The target was an HMA domain-containing protein from Micrococcaceae.

Target sequence: MSAPQVRTELPIVAAETAGCSCCSTPSAKQLSPQAEGTEYSVTGLTCGHCVQTVEKAVTALDGVTSAAVELVAGGTSRLSVSGPHTEASVRDAVAAAGYSLTSR

Starting antibody Fv, each chain numbered sequentially: VH: QVQLVQSGAEVKKPGASVKVSCKAFGYTSTYYLIHWVRQAPGQGLEWVGWIAWANGDTNYAQKFQGRVTMTRDTSISTAYMELSRLRSDDTAVYYCARESYRVTGLAIWGQGTMVTVSS VL: DIQMTQSPSSVSASVGDRVTIACRASESIDKFLNWYQQRPGKAPQLLIYAASRLHSGVPSRFSGSGSGTDFTLTINSLQPEDFATYYCQQQFSPSHTFGGGTKLEIK

Folding the sequences together gives this model.
Amino acid sequence: MSAPQVRTELPIVAAETAGCSCCSTPSAKQLSPQAEGTEYSVTGLTCGHCVQTVEKAVTALDGVTSAAVELVAGGTSRLSVSGPHTEASVRDAVAAAGYSLTSR
Amino acid sequence: QVQLVQSGAEVKKPGASVKVSCKAFGYTSTYYLIHWVRQAPGQGLEWVGWIAWANGDTNYAQKFQGRVTMTRDTSISTAYMELSRLRSDDTAVYYCARESYRVTGLAIWGQGTMVTVSS
Amino acid sequence: DIQMTQSPSSVSASVGDRVTIACRASESIDKFLNWYQQRPGKAPQLLIYAASRLHSGVPSRFSGSGSGTDFTLTINSLQPEDFATYYCQQQFSPSHTFGGGTKLEIK
């Protein structure tokens, strides 16, 4: 046995109250806030002052308990953020500080 | 491992210009700064400036503003520093240097280029 | 520019001694300070970055400490190959200034 796909189903039908739930494309269908303790990539940093500026801007966001940058001057630096937040809020704060958040 | 190899020694007259090259060998990232640091005989290290490998942005020490130009040619993995209107106190060894991955200090240094300015 | 002041300018010590070299910044540089060793006739070599992180391949007898404006390089159990000049360098401001150096002479 087989086939899990059994028409299932169940949906029959009614299905997917939950739906779809649960399964079907759950990842692509929902936009969720980032979980706390997330790492991001940042570009545009060249010195410690840049690091301090980013850390201050991100730590000022509601819910953030700490922000730490591992500097790669002239390249892609790593930003670690602790505490509840959204990627969008972090991206906006970093951009407002004059730098760029890139995809992880 | 990355290695930086610099051009050979130069002897110049006051008022001339010198252009020192710094070629990178080995696996290299295009996202690091290339720094230039000089050392006059018997003296300490003096930061001249940096060039960003990715986009060519530069930052020069105020003392050299207007006399130094840093460039790079990514097709041959080479950075350049040109110093104009040379004077005798520009006599020094000129180093190129860069960071390595996840190391914020200058971990990788060229062998140095002696530039002598004398009449 | 942030001025970096090293002290002493020179020191003589014996093999096995513990040597401490100080570096002071004219304003806070957080932990963005690096230490270099330069042997006569050679290019500088990175010892410590981010104030206290030992670079790969550097002997554990070297250590760095400090933050803000006051920093220290310590060499425990000095070895003959440690005869060199030591430089600090700040990486906090866009101008990455060096200290004046400390020459370590082995007695």
């Amino acid at each position: 046995m087989s086939a899990p796909q059994v028409r299932t189903e169940l949906p029959i039908v009614a299905a997917e109250t939950a739906g779809c739930s649960c399964c079907s494309t759950p990842s692509a269908k929902q936009l969720s806030p980032q979980a706390e303790g997330t790492e991001y990539s940042v570009t545009g940093l060249t010195c410690g002052h840049c690091v301090q500026t980013v850390e201050k801007a991100v730590t000022a966001l509601d819910g953030v308990t700490s922000a730490a940058v591992e500097l790669v001057a002239g390249g892609t630096s790593r930003l670690s953020v602790s505490g509840p937040h959204t990627e969008a809020s972090v991206r906006d704060a970093v951009a407002a500080a004059g730098y760029s958040l890139t995809s992880r | 491992q990355v290695q930086l190899v610099q051009s050979g020694a130069e002897v110049k007259k006051p008022g001339a210009s010198v252009k020192v090259s710094c070629k990178a060998f080995g696996y290299t990232s295009t996202y690091y700064l290339i720094h230039w640091v000089r050392q006059a005989p018997g003296q300490g290290l003096e930061w001249v400036g940096w060039i960003a490998w990715a986009n060519g942005d530069t930052n020069y020490a105020q003392k050299f503003q207007g006399r130094v130009t840093m460039t790079r040619d990514t097709s041959i993995s080479t950075a350049y520093m040109e110093l104009s209107r040379l004077r005798s106190d520009d006599t020094a060894v000129y180093y190129c240097a860069r960071e390595s991955y996840r190391v914020t200090g200058l971990a990788i240094w060229g062998q140095g280029t002696m530039v002598t300015v004398s009449s | 520019d942030i001025q970096m002041t090293q002290s002493p300018s020179s020191v003589s010590a014996s093999v096995g001694d513990r040597v401490t070299i100080a570096c002071r910044a004219s304003e806070s540089i957080d932990k963005f300070l690096n230490w270099y060793q330069q042997r006569p006739g050679k290019a500088p070599q990175l010892l410590i970055y981010a104030a206290s992180r030992l670079h790969s391949g550097v002997p554990s007898r070297f250590s760095g400490s400090g933050s803000g404006t006051d920093f220290t390089l310590t060499i425990n159990s000095l070895q003959p190959e440690d005869f060199a000049t030591y430089y600090c360098q700040q990486q906090f401001s866009p101008s990455h200034t060096f200290g004046g150096g400390t020459k370590l002479e082995i007695k």

All structures and binding outcomes here are predictions, with no measurements behind them.

## Design 1: VH Glu99

The first swap put leucine in place of VH Glu99, a CDR-H3 residue that only grazed target Ala73. The design scored below the starting antibody, which remained the current lead. No reliable binding pose emerged, so contacts could not explain the loss.

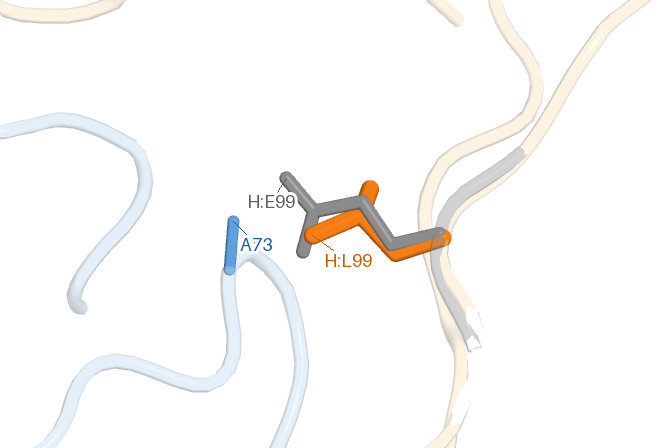
Leucine in place of VH Glu99, overlaid on the earlier pose near target Ala73, with the old side chain gray, the new one orange and the target blue. Dashes in these pictures mark polar contacts in a single prediction; only those that persist from model to model count as bonds in the text.

## Design 2: VH Ser29

Phenylalanine replaced VH Ser29, which had no lasting target contact from its place in CDR-H1. Predicted binding was about the same, and the swap was not kept. The ring found no steady partner either, suggesting that this position lay outside the interface.

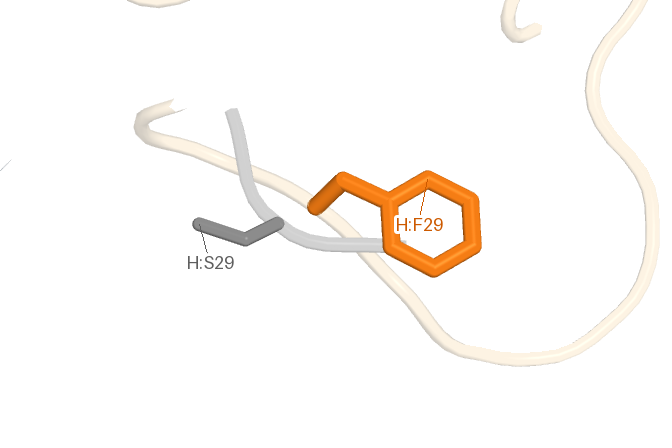
Phenylalanine in place of VH Ser29, with no target residue close enough to show.

## Design 3: VL Phe92

Arginine went in place of VL Phe92 in CDR-L3. The phenylalanine lay against target Gly48, His49 and Gln52, and its backbone hydrogen-bonded to the backbones of the first two. The result was a large predicted loss. The complex could not be modelled with confidence, but a flexible, charged chain was plausibly a poor substitute for a ring against this helix.

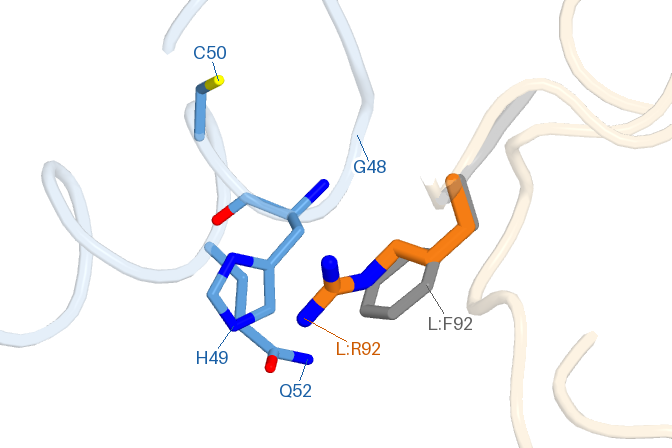
Arginine in place of VL Phe92, overlaid on the earlier pose beside target Gly48, His49, Cys50 and Gln52.

## Design 4: VH Glu99

Glycine in place of VH Glu99 removed the side chain from a residue that brushed target Ala73. The modelled interaction got weaker. Glycine made no stable contact, and VH Arg102 lost its salt bridge to target Glu70. Since leucine also fared poorly, glutamate may have helped organize CDR-H3.

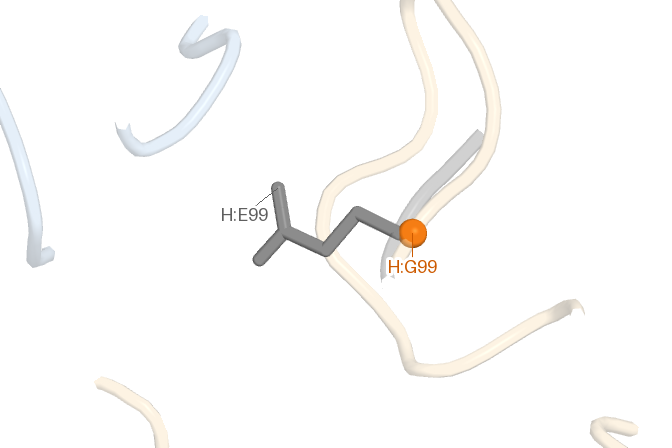
Glycine in place of VH Glu99, with the earlier binder overlaid on the new pose.

## Design 5: VL Gln91

Tyrosine replaced VL Gln91, a CDR-L3 residue that shared a backbone hydrogen bond with target Gly48. This design was predicted to bind better and became the current lead. Tyrosine kept that bond and also reached target Leu71, probably burying some of its nonpolar surface under the ring.

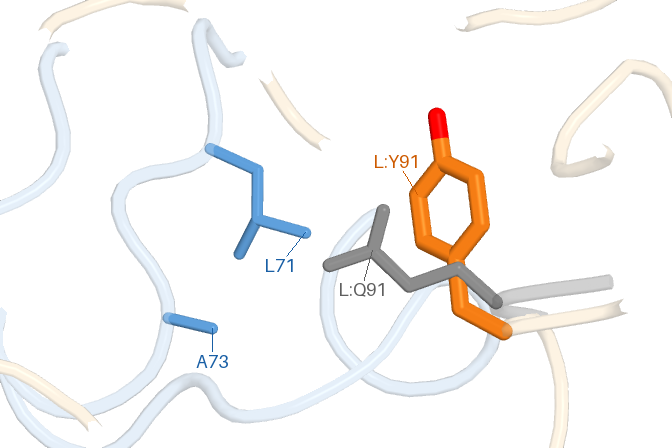
Tyrosine in place of VL Gln91, near target Leu71 and Ala73.

## Design 6: VH Ser100

Proline went in place of VH Ser100 in CDR-H3, where serine made no consistent target contact. A predicted gain followed, and the swap joined VL Tyr91 in the current lead. Proline made no steady contact itself, but neighboring VH Tyr101 now rested on target Val72. By restricting the backbone, proline may have favored a loop shape that presented this ring.

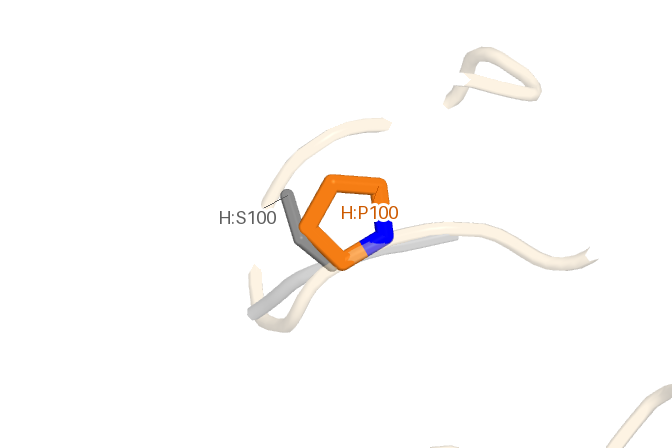
Proline in place of VH Ser100, with no target residue in range.

## Design 7: VH Tyr32

Arginine replaced VH Tyr32 in CDR-H1, which in the current lead only skimmed target Ala73 and Gly74. The swap was expected to reduce affinity. Arginine settled against target Val72, and VH Tyr31 formed a backbone hydrogen bond with target Gly75, but VH Tyr101 lost its hold on Val72. The aromatic ring was probably the better partner for that valine.

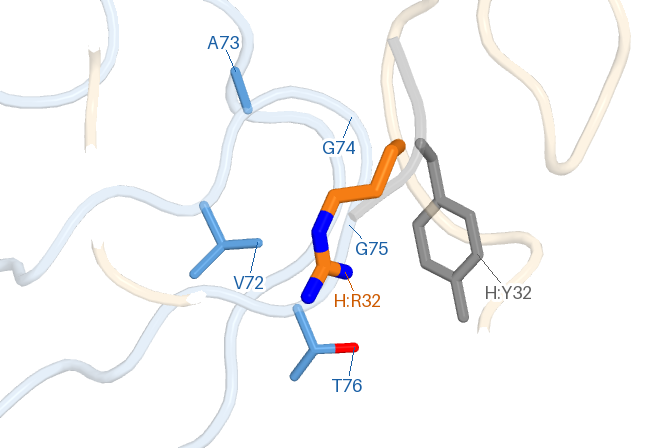
Arginine in place of VH Tyr32, beside the target loop from Val72 to Thr76.

## Design 8: VH Tyr31

Phenylalanine in place of VH Tyr31 removed the hydroxyl from a CDR-H1 residue in faint contact with target Val72 and Ala73. The design scored about level with the current lead and was set aside. The new ring merely brushed target Val72 through Gly75, and the hydroxyl seemed to have contributed little.

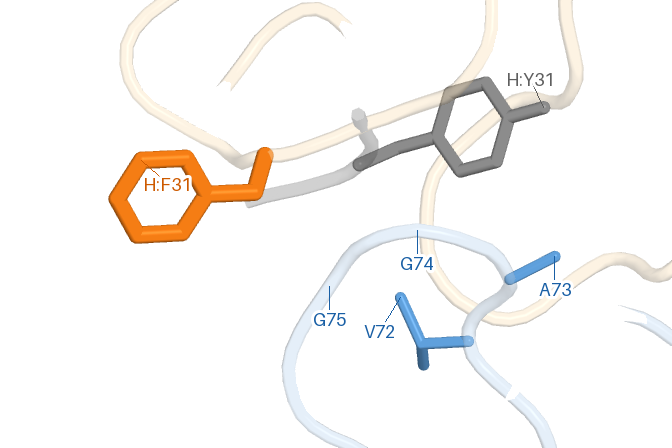
Phenylalanine in place of VH Tyr31, near target Val72, Ala73, Gly74 and Gly75.

## Design 9: VH Arg102

Glycine replaced VH Arg102 in CDR-H3. The arginine lay against target Glu70 and formed a salt bridge with it, while sitting near the like charge of target Arg78. The design was predicted to bind worse. Glycine held no target contact, although VH Tyr31 now met target Gly75. The salt bridge had apparently been worth more than any nearby repulsion cost.

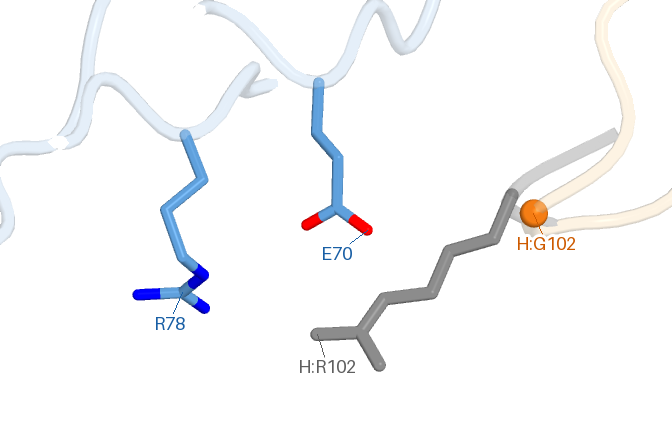
Glycine in place of VH Arg102, with target Glu70 and Arg78.

## Design 10: VH Tyr101

Arginine went in place of VH Tyr101, the CDR-H3 ring on target Val72. This brought a predicted loss. The new arginine found no steady partner, and VH Arg102 stopped packing against target Glu70, though VH Tyr31 gained contact with target Gly75. As in design 7, losing the ring's nonpolar contact with valine was a likely cause.

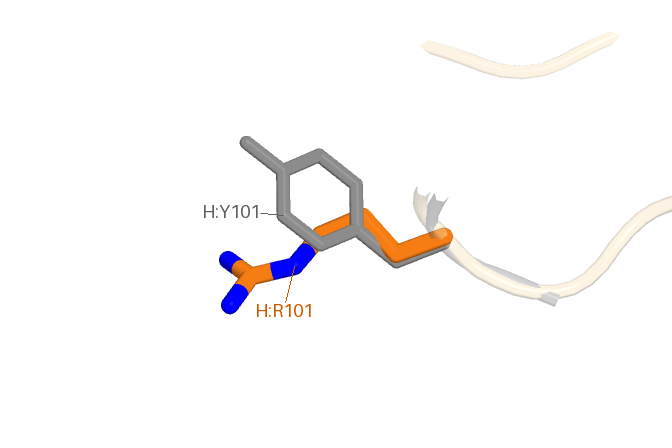
Arginine in place of VH Tyr101, with the earlier binder overlaid on the new pose.

## Design 11: VL Phe92

Tyrosine in place of VL Phe92 added a hydroxyl to the residue covering target Gly48, His49 and Gln52. Expected affinity was essentially unchanged, so phenylalanine stayed. Tyrosine preserved the packing and backbone bonds and added a hydrogen bond to Gln52, while VH Tyr31 reached target Gly75. The new bond may only have repaid the cost of displacing water.

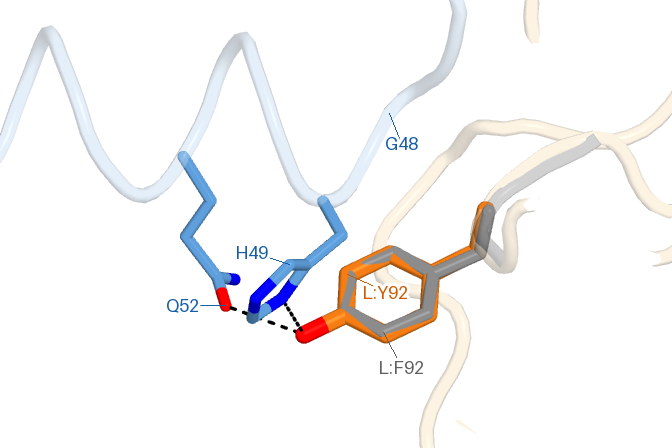
Tyrosine in place of VL Phe92, against target Gly48, His49 and Gln52.

## Design 12: VL Phe92

Asparagine replaced the same VL Phe92, putting a small amide where the ring had met the target helix. The modelled interaction got much weaker. The backbone bonds survived and asparagine hydrogen-bonded to target Gln52, but packing at this position disappeared. New contacts from VL Phe32 to Gln52 and from VH Tyr31 to target Gly75 did not compensate. Taken with arginine and tyrosine, this pointed to a need for the aromatic ring.

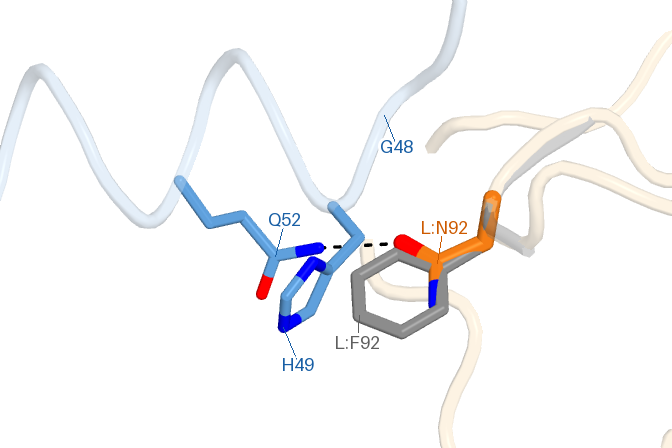
Asparagine in place of VL Phe92, beside target Gly48, His49 and Gln52.

## Design 13: VL Tyr91

Phenylalanine went in place of VL Tyr91, which touched target Leu71 and bonded to the backbone of target Gly48. The design scored below the current lead. Both contacts persisted, so they did not explain the result. The pose shifted, however, hinting that the hydroxyl had helped set the binding geometry.

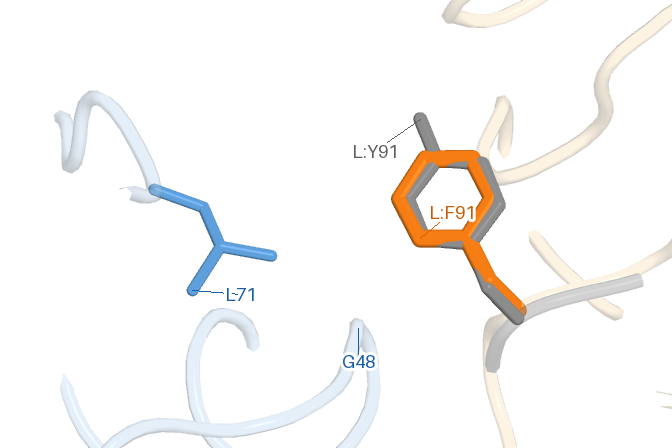
Phenylalanine in place of VL Tyr91, with target Gly48 and Leu71.

## Design 14: VH Thr104

Methionine replaced VH Thr104, a CDR-H3 residue nestled against target Leu71. The swap was expected to reduce affinity sharply. Methionine still touched Leu71, and VH Tyr31 picked up target Gly75, so the contacts offered no clear cause. Perhaps the longer chain fitted poorly in a space suited to compact threonine.

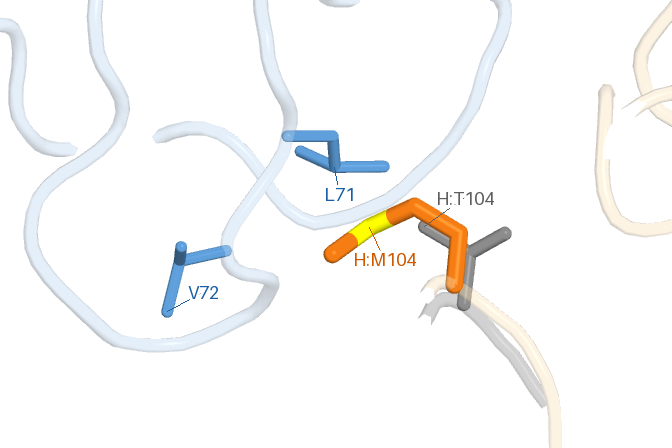
Methionine in place of VH Thr104, near target Leu71 and Val72.

## Design 15: VL Phe32

Aspartate went in place of VL Phe32, the CDR-L1 ring lying on target Gly48 and Val51. The design was predicted to bind far worse. The antibody adopted a different pose, with aspartate hydrogen-bonding to target Thr86 and touching both it and target Ala88. A negative charge was probably hard to accommodate on the original nonpolar patch.

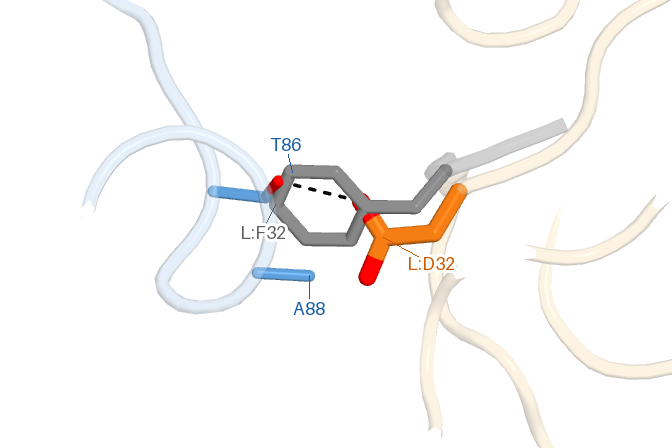
Aspartate in place of VL Phe32, near target Thr86 and Ala88, with the earlier binder overlaid on the new pose.

## Design 16: VH Tyr31

Glutamate replaced VH Tyr31, which still only grazed target Val72 and Ala73. The modelled interaction got stronger, making this the current lead. Glutamate lay against target Gly75 and hydrogen-bonded to both the backbone and side chain of target Thr76. A flexible hydrogen-bond acceptor seemed to suit this end of the loop better than either aromatic ring.

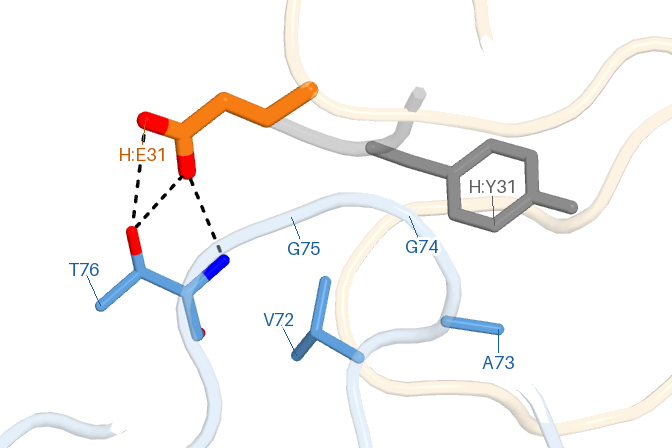
Glutamate in place of VH Tyr31, beside target Val72 through Thr76.

## Design 17: VL Phe32

Serine went in place of VL Phe32, the ring against target Gly48 and Val51. The outcome was a predicted loss. Serine retained only a glancing contact with Gly48. Like aspartate, it gave up the nonpolar packing, though its lack of charge may explain the milder penalty.

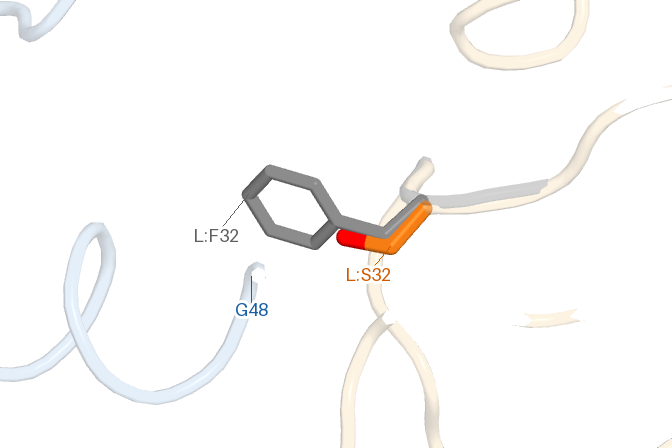
Serine in place of VL Phe32, near target Gly48, with the earlier binder overlaid on the new pose.

## What the predictions favored

Design 16 was the best overall and was predicted to bind far better than the start. It carried tyrosine in place of VL Gln91, proline in place of VH Ser100 and glutamate in place of VH Tyr31.

Final sequence: VH: QVQLVQSGAEVKKPGASVKVSCKAFGYTSTEYLIHWVRQAPGQGLEWVGWIAWANGDTNYAQKFQGRVTMTRDTSISTAYMELSRLRSDDTAVYYCAREPYRVTGLAIWGQGTMVTVSS VL: DIQMTQSPSSVSASVGDRVTIACRASESIDKFLNWYQQRPGKAPQLLIYAASRLHSGVPSRFSGSGSGTDFTLTINSLQPEDFATYYCQQYFSPSHTFGGGTKLEIK

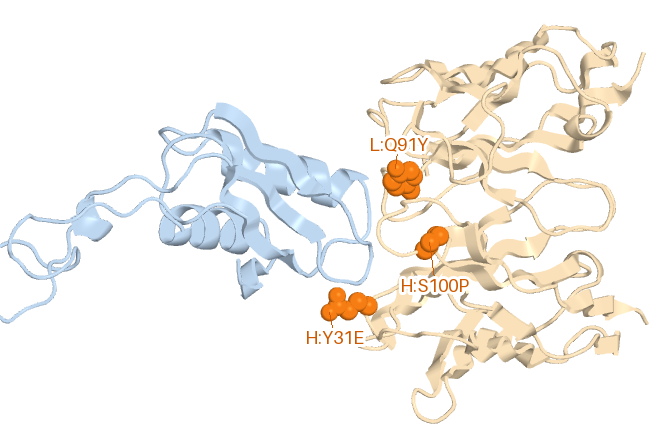
The final complex, with the target pale blue, the binder pale orange and the side chains that differ from the start as orange spheres.

On the target helix from Gly48 to Gln52, the predictions favored aromatic rings: phenylalanine at VL 32 and phenylalanine or tyrosine at VL 92, alongside backbone hydrogen bonds from VL 91 and 92. Target Leu71 was best served by tyrosine at VL 91 and threonine at VH 104, and target Val72 by tyrosine at VH 101 with proline before it. The preferred polar partners were arginine at VH 102 for target Glu70 and glutamate at VH 31 for target Thr76. VH Leu33, VH Trp50 and VL Pro94 also lined the interface but were never varied.

The predictions weighed most heavily against arginine or asparagine at VL 92, aspartate at VL 32 and methionine at VH 104. They also disfavored arginine at VH 32 or 101, serine at VL 32, and losing either the hydroxyl of VL Tyr91 or the side chain of VH Arg102. VH Glu99 appeared worth keeping despite its slight contact with the target.